# Mutating a minibinder against an Actinomadura S1 domain protein

The target is an S1 RNA-binding domain-containing protein from Actinomadura, possibly just one domain of the full protein. The site is mostly strands and loops, with a mix of hydrophobic and charged side chains.

Target sequence: MGDETENSDRRDKLEALLAEVGYVRRGTVRSIESYGVLVDLGGDVTGTVSYAELTWQTVGHASEVVEAGQEVVVQVLDVDLERERVSLSMKALQDDPFKAFARASADRTVTGRVTKTVPFGVFVRVHDGVEGLLHDSELDGRAFADGDEITVRVAEIDLTNHRVSLSL

Starting binder, 75 residues: SRRRFRRLRNFNFSKFFGIDEEDIERALEELRRSRPSRREIRREARRLLANSPYFNRYAPYIEEPLYEFLLRRLQ

Backbone model:
């Protein structure tokens, strides 16, 4: 069938994209889906920008960042040949707020806002695009509510994994 | 730290991070059919986090707990 020829061509293109992991490409936003933003990469090959990979900024909805038909530049993160999926990032090409925060945190003490309380700790917004974690072990029995403004110390900034460890 | 990690195994990801319970169950069903490697399970955990309405906020902190949750459910 013609489908088998098209599948072979598609597989060849996916294999070629595997060599491009870490590199950038142009694409066109096809749609915003429940699983992410679908991007046309040409040649009947598509990739997905997950919602986590759209932007470093806090937004309420993906439509605040992209729209169908928009041309975008994306980094290829991964190619899953078995599932025929291409994972893309837009935020990899944007200014990294963890680096900005690291430069701004010379005093190691910041005032932030509690954004979520969970059994293992308290998440605190310490910079636009940066949440840090105040581990339960660091709470000294104190309780915090979402929305509370608190002063915390920056114990560690992990620029590779984009994590910030906080203490009181 | 392993003790805290164990507590997260029974953690309600939908309640705290908005990960759709039906999406979790669909992911588990698909993974069971494919005899997944640990890498594939971790990839699926990342996908579930990426589809959360809380994208880019908490994913770096809960990826490992979610991966362990999926792994346990598949055993």
């Amino acid at each position: 069938m013609g489908d088998e020829t098209e599948n072979s061509d598609r597989r060849d293109k996916l294999e070629a994209l595997l060599a491009e992991v870490g590199y950038v490409r142009r694409g066109t936003v096809r749609s915003i889906e429940s699983y992410g933003v679908l991007v046309d990469l040409g040649g009947d090959v598509t990739g997905t920008v997950s919602y986590a990979e759209l932007t470093w900024q806090t937004v309420g909805h993906a439509s605040e960042v992209v729209e169908a038909g928009q041309e975008v530049v994306v980094q290829v993160l991964d190619v899953d040949l078995e599932r025929e999926r291409v994972s893309l990032s837009m935020k990899a090409l944007q200014d990294d707020p963890f680096k900005a925060f690291a430069r701004a945190s010379a005093d190691r003490t910041v005032t932030g806002r509690v954004t979520k309380t969970v059994p293992f700790g308290v998440f605190v917004r310490v910079h636009d695009g940066v949440e840090g974690l105040l581990h339960d072990s660091e709470l000294d029995g104190r309780a915090f509510a979402d929305g509370d403004e608190i002063t915390v110390r920056v114990a560690e900034i992990d620029l590779t994994n984009h994590r910030v460890s906080l203490s009181l | 730290s392993r003790r805290r990690f164990r507590r997260l195994r029974n953690f309600n990801f939908s309640k705290f991070f908005g990960i759709d319970e039906e999406d979790i169950e669909r992911a588990l069903e698909e993974l069971r059919r494919s005899r997944p490697s640990r890498r594939e399970i971790r990839r699926e955990a990342r996908r579930l986090l990426a589809n959360s309405p809380y994208f880019n906020r908490y994913a770096p902190y809960i990826e490992e707990p979610l991966y362990e949750f999926l792994l346990r459910r598949l055993q």

All structures and binding outcomes here are computational predictions, not experimental measurements. Each candidate is built on, and compared with, the best design so far, which I call the reference. Mutations are always in the binder.

## Candidate 1: F17M

F17, in helix 1, packs against the target's K116, V118, F120 and F123. Calculations indicate that F17M is roughly neutral toward complex formation, so the reference stays.

Methionine makes no steady target contact. The binder's L8 picks up target P119, and its F16 trades P119 for K116, so neighbors may be compensating for the ring.

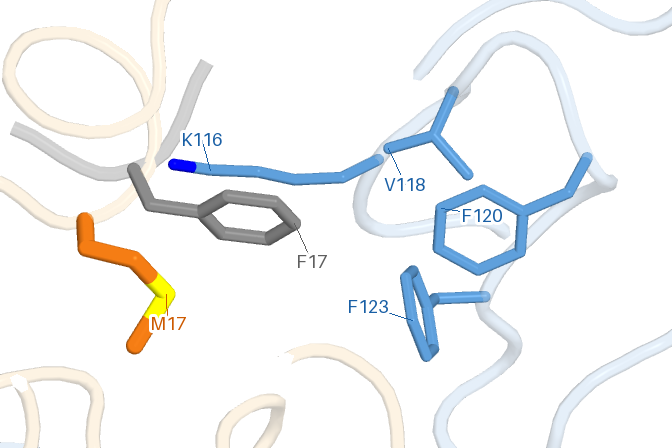
F17M beside target K116, V118, F120 and F123, with the old side chain gray, the new one orange and target residues blue. Each close-up shows one of several predicted models, with close polar atoms joined by dashes; the discussion ignores those that don't recur across predictions.

## Candidate 2: R4Q and Y58W

Loop residue R4 hydrogen-bonds to target H135. Y58, in helix 4, hydrogen-bonds to target T115 and packs on K116, F123 and E131. This variant is a drop, predicted to bind worse.

Q4 merely packs on H135. W58 keeps K116 and F123 and hydrogen-bonds to E131, but loses T115. Either lost hydrogen bond could be responsible.

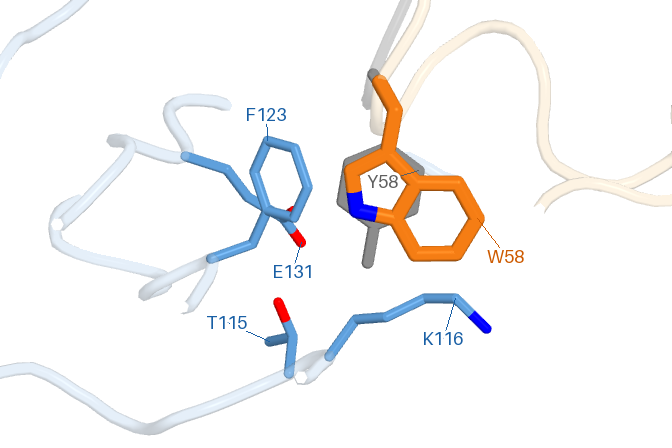
Y58W with target T115, K116, F123 and E131.

## Candidate 3: Y61V

Y61, in helix 4, packs on target F123, G132, L133 and R163 and hydrogen-bonds to the backbone of E131 and V164. It would seem that Y61V leaves predicted affinity far lower.

The model no longer places the binder with confidence. Valine has neither the ring's reach nor its hydroxyl, which suggests that this tyrosine is an anchor.

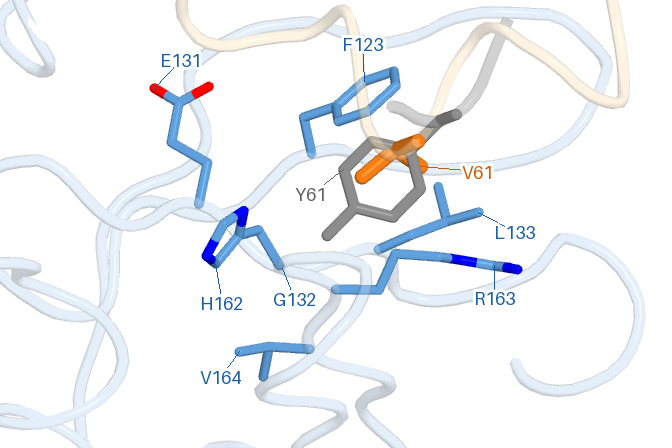
Y61V with target F123, E131, G132, L133, R163 and V164.

## Candidate 4: F11V, F16H, A50V and R57F

F11 (loop) packs on target V118, P119 and F120. F16 (helix 1) shares the first two and makes a backbone hydrogen bond to K116. A50 (helix 3) grazes target S50 and Y51, and R57 (loop) sits near the like charge of target R125. Note on this set: predicted binding goes down.

There is no reliable pose to inspect. Losing two phenylalanines from one hydrophobic patch is a plausible cause, but the four mutations can't be separated.

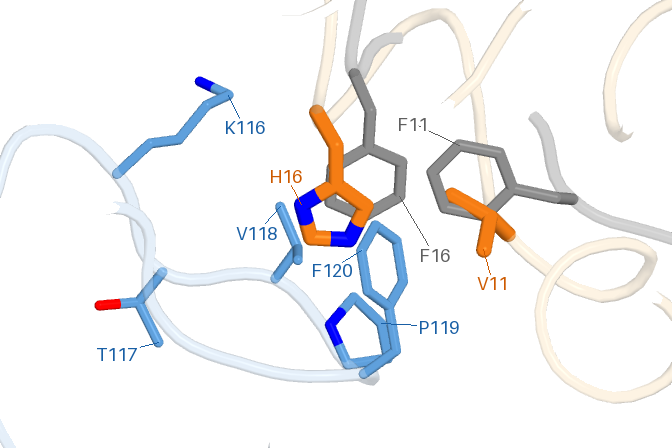
F16H and F11V with target K116, V118, P119 and F120.

## Candidate 5: R4Q, E40D, F55Y and I62R

R4 hydrogen-bonds to target H135, and loop residue F55 packs on target A52. E40 (helix 3) has no steady contact, while I62 (helix 4) only brushes target F120. Modeling suggests that with these mutations the binder loses a great deal of affinity.

The pose is again uncertain. R4Q has now appeared in two weaker candidates, though never alone, and a new charge beside target F120 could also be costly.

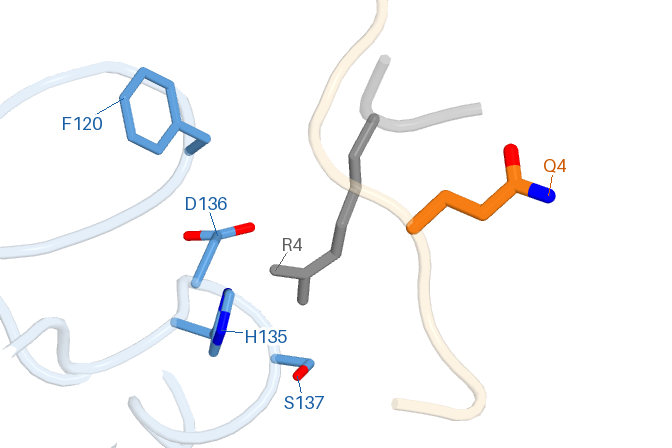
R4Q, with the variant laid onto the earlier design's pose, near target F120, H135, D136 and S137.

## Candidate 6: F55N

Here the loop phenylalanine that rests on target A52 changes alone. The F55N variant's engagement with the target likely intensifies in the model, and it becomes the reference.

N55 has no steady target contact, so the contacts don't explain the gain. Perhaps a small polar residue suits this loop better than a bulky ring.

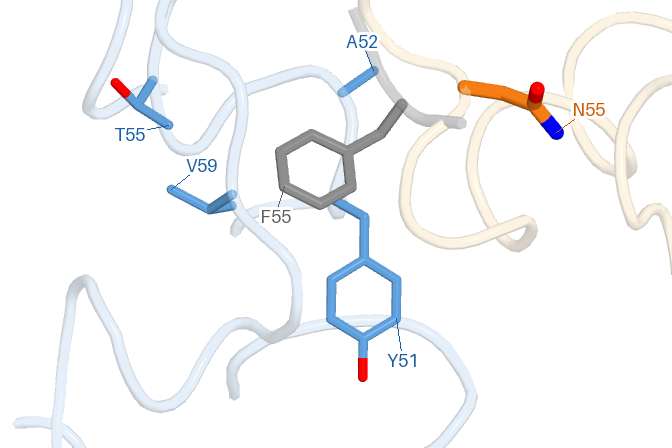
F55N with target Y51, A52, T55 and V59.

## Candidate 7: R7G, R47Y, Y54E and N56Q

R7 (loop) and R47 (helix 3) have no steady contacts. In the loop after helix 3, Y54 packs on target G60 and hydrogen-bonds to its backbone, while N56 skims target Y51, A52 and T55 to Q57. Calculations indicate that these mutations favor complex formation, and all four carry forward.

Q56 hydrogen-bonds to the backbone of target T55 and Q57, plausibly thanks to its extra length. Y47 grazes target R85, while G7 and E54 make no steady contact. The binder's R39 gains a salt bridge to target D78 and its R43 packs on D80, although its E40 nears the like-charged E82. No single mutation can take the credit.

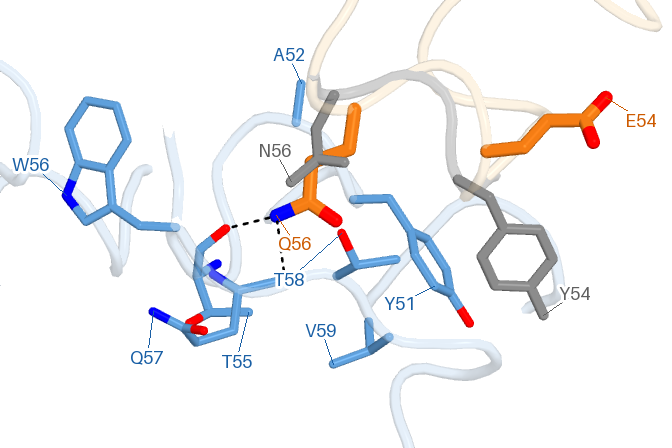
N56Q and Y54E with target Y51, A52 and T55 to V59.

## Candidate 8: R4Y and I62Y

In the current reference, R4 only brushes target S137, and I62 only brushes target F120. The double tyrosine variant is a keeper, predicted to bind better, and becomes the reference.

Y4 packs on target F120. Y62 packs on F120 and F123 and hydrogen-bonds to K116. Nearby, the binder's L8 and F11 give up F120, while F16 gains it and loses its bond to K116. Tyrosine seems well matched to exposed rings beside a lysine, though the gain belongs to the pair.

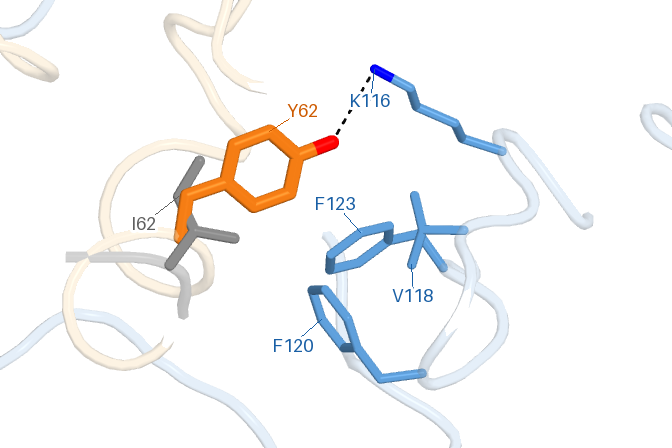
I62Y with target K116, V118, F120 and F123.

## Candidate 9: N51G and Y67F

N51, in helix 3, packs on target Y35, and Y67, in helix 4, has no steady contact. It would seem that the pair leaves predicted affinity about where it was. The reference stays.

G51 barely reaches Y35, F67 stays out of contact, and the binder's A50 loses a backbone hydrogen bond to target S50. These contacts appear to count for little.

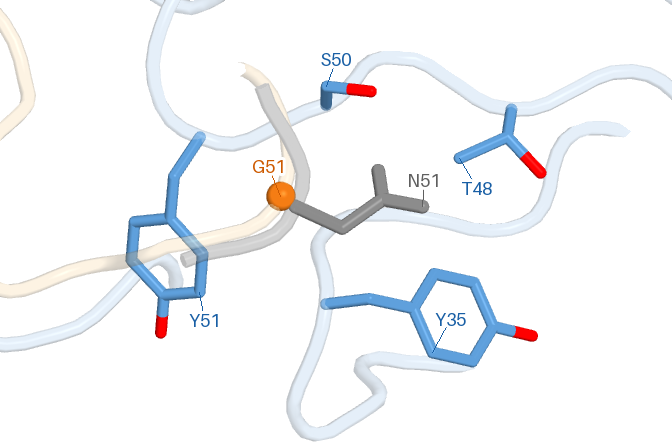
N51G with target Y35, T48, S50 and Y51.

## Candidate 10: Y62R

Y62 hydrogen-bonds to target K116 and packs on F120 and F123. Note on Y62R: computed binding goes down, so the tyrosine stays.

Arginine keeps only F120, and the binder's F5 and L8 slip off target P119. New contacts, including a salt bridge from binder E54 to K116, don't make up for it. The likely problem is replacing a ring that fits the aromatic patch with a positive charge near a lysine.

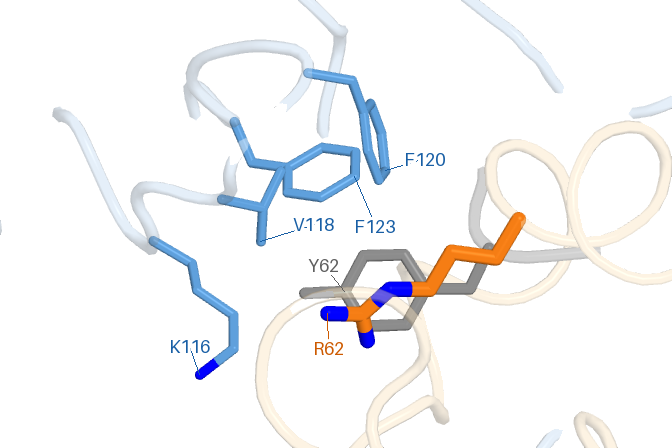
Y62R with target K116, V118, F120 and F123.

## Candidate 11: F5V, F16M, R57W and Y58F

Loop residue F5 packs on target P119 and F120, as does F16, which also covers V118. R57 forms a salt bridge with target E131, hydrogen-bonds to the W56 backbone and packs on G129, still near R125. Y58 hydrogen-bonds to target T115. Modeling suggests that this set costs the binder much of its affinity.

V5 loses contact, and M16 keeps only P119 while adding a backbone bond to K116. W57 packs on target T58 and E131 but can't form the salt bridge. F58 keeps its packing without the T115 bond. Thinner hydrophobic cover and lost polar bonds may both contribute.

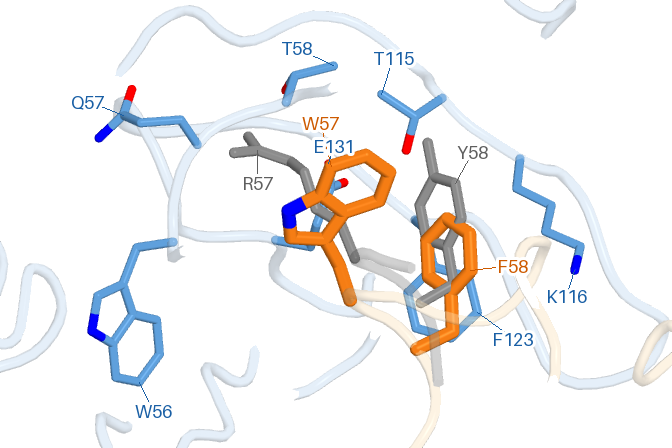
R57W and Y58F with target W56, Q57, T58, T115, K116, F123 and E131.

## Candidate 12: E44P

E44, in helix 3, forms salt bridges with target R83 and R85. The E44P variant's modeled engagement with the target likely fades, and it is set aside.

P44 hardly reaches R83, and the binder's A50 loses its bond to target S50. Proline removes the charge and tends to distort helices, and either effect could explain the loss.

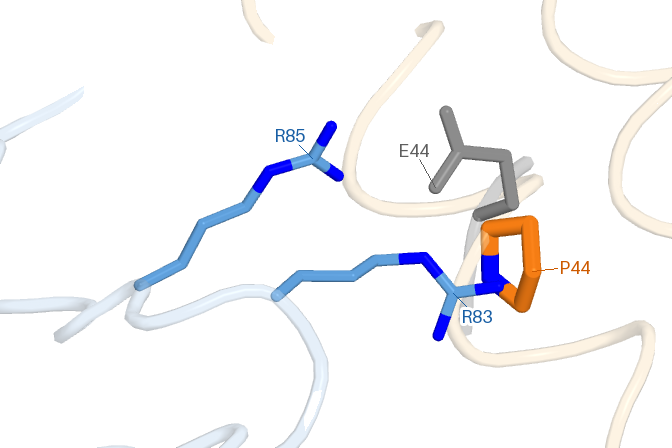
E44P with target R83 and R85.

## Candidate 13: E30D, Q56Y, R57Y and P65L

E30 (helix 2) pairs with target R83, and P65 (helix 4) packs on target F120. Q56 packs on target Y51 and T58 and hydrogen-bonds to the V59 backbone, while R57 holds target E131 and the W56 backbone. Calculations indicate that this set disfavors complex formation, so it isn't kept.

D30 and L65 keep their partners. Y56 retains only Y51, and Y57 trades its contacts for packing and a hydrogen bond with target T58. The lost polar links are reasonable suspects, though the binder's Y4, F5 and L8 also lose packing on target P119 or F120.

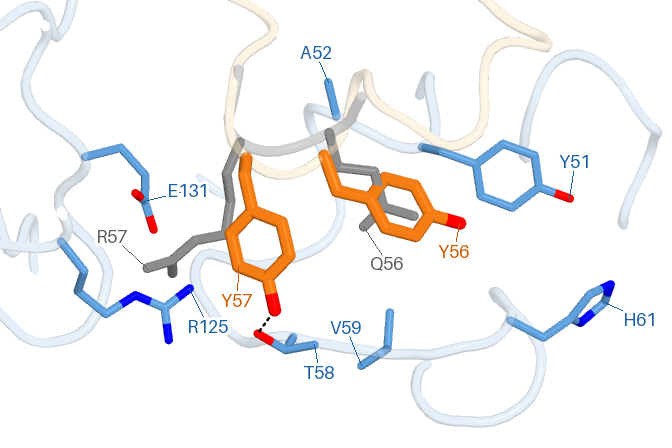
R57Y and Q56Y with target Y51, A52, T58, V59, R125 and E131.

## Candidate 14: E64Q

E64, in helix 4, has no steady target contact. The prediction for E64Q is no real gain or loss, and the reference stays.

Q64 makes no steady contact either, and the binder's R57 just adds packing on target E131. The charge at position 64 appears unimportant.

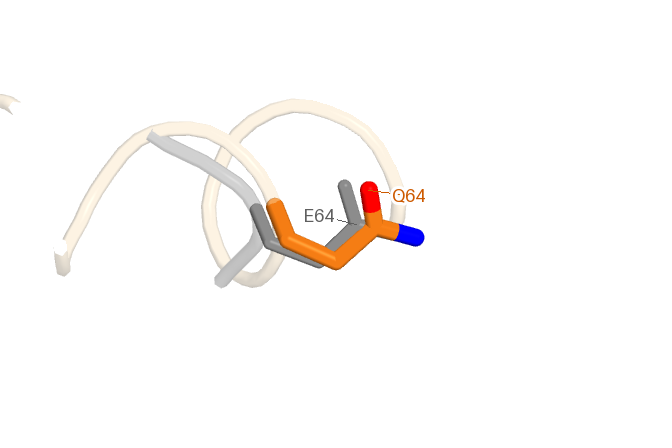
E64Q, with no target residue close enough to draw.

## Candidate 15: F11Q and E64Q

F11 now packs only on target P119, and E64 has no steady partner. It would seem that this pair leaves predicted affinity far lower.

Neither glutamine makes steady contact. The binder's F5 loses target P119, and F16 loses V118 and F120, although F17 picks up F120. Since E64Q alone is neutral, F11Q is the likely cause. The ring may organize its hydrophobic neighbors as well as touching the target.

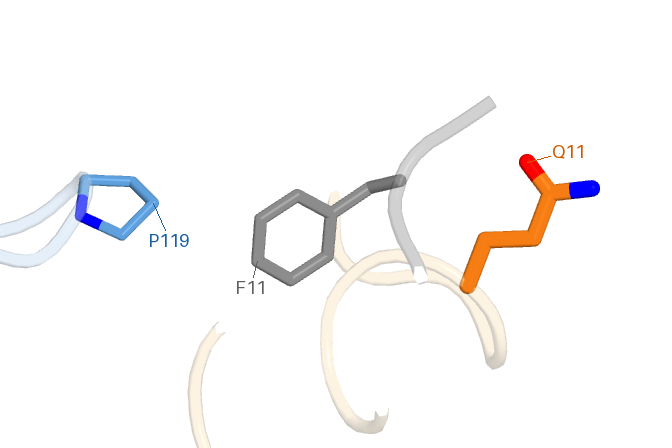
F11Q with target P119.

## Candidate 16: R3S and Q56E

R3, in the opening loop, grazes target F120 and H135. Q56 packs on target Y51 and T58 and hydrogen-bonds to the V59 backbone. Note on this pair: predicted binding goes sharply down.

S3 has no steady contact, and E56 only skims its surroundings. The binder also loses the salt bridge from E30 to target R83 and a hydrogen bond that N55 now makes to target K116. Glutamate can't donate a hydrogen bond as glutamine does, which may matter, but R3S could contribute too.

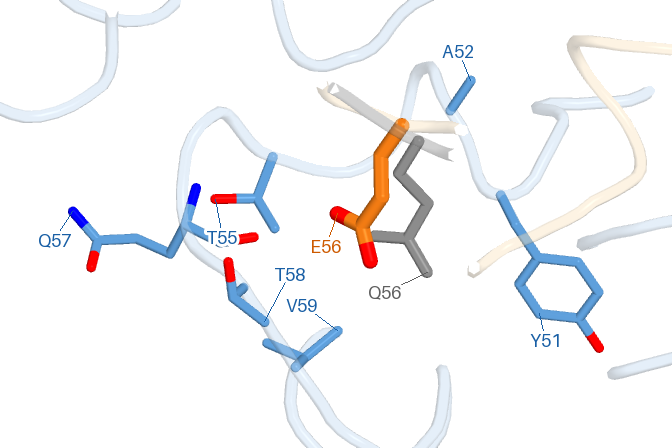
Q56E with target Y51, A52, T55, Q57, T58 and V59.

## Candidate 17: F11Q and N51G

F11 packs on target P119, and N51 on target Y35. Modeling suggests that with both mutations the binder loses much of its affinity.

Q11 has no steady contact, and G51 barely reaches Y35. Once more the binder's F5 leaves target P119 and F16 leaves F120. The same disruption with a different partner mutation points to F11Q again.

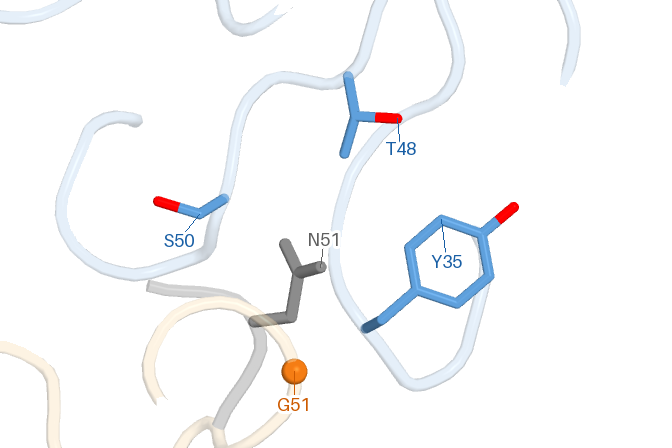
N51G with target Y35, T48 and S50.

## Candidate 18: N51G

This time N51, with its packing on target Y35, changes alone. The N51G variant's engagement with the target likely remains steady in the model, and the reference stays.

G51 only grazes target S34, Y35 and S50, while the binder's Y61 adds packing on target E131. The asparagine seems dispensable, which strengthens the case against F11Q in candidate 17.

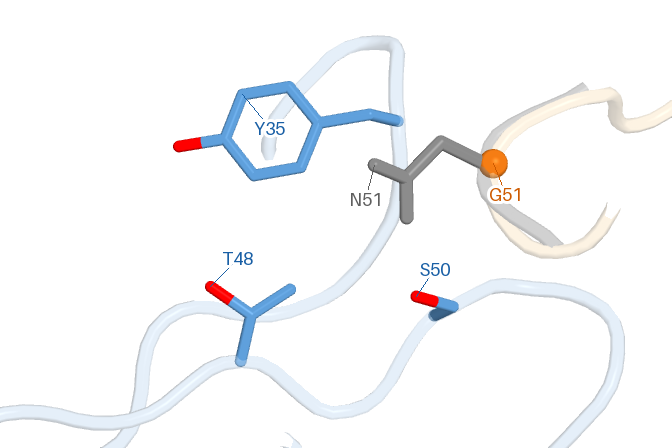
N51G with target Y35, T48 and S50.

## The resulting design

The best design is candidate 8, carrying R4Y, R7G, R47Y, Y54E, F55N, N56Q and I62Y. It is predicted to bind far better than the starting binder, with a confidently modeled interface.

Final sequence: SRRYFRGLRNFNFSKFFGIDEEDIERALEELRRSRPSRREIRREARYLLANSPENQRYAPYYEEPLYEFLLRRLQ

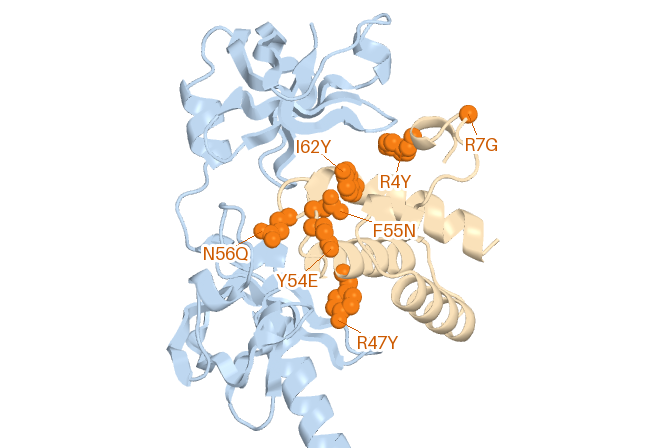
The whole final complex, with the target pale blue, the binder pale orange and side chains that differ from the start as orange spheres.

## What this target wants from a binder

The predictions favor aromatic cover over target V118, P119, F120 and F123. The clearest evidence is for the binder's Y61, which also bonds to target backbone, Y62, which also bonds to K116, and F11. The binder's Y4, F5, F16 and Y58 add to this cover, but are only ever mutated alongside other positions.

Around that patch, the models favor matched polar groups. Binder E30 and E44 meet target R83, with E44 also reaching R85. Binder R43 meets target D78 and D80, and R57 meets E131. Glutamine at binder position 56 bonds to target backbone, and asparagine beats phenylalanine at 55.

The predictions argue against valine at binder position 61, glutamine at 11, arginine at 62 and proline at 44. More tentatively, they disfavor aromatics at 57, glutamate or tyrosine at 56, and losing the hydroxyl at 58. Binder positions 17, 51, 64 and 67 appear to tolerate the substitutions tried, with no predicted gain.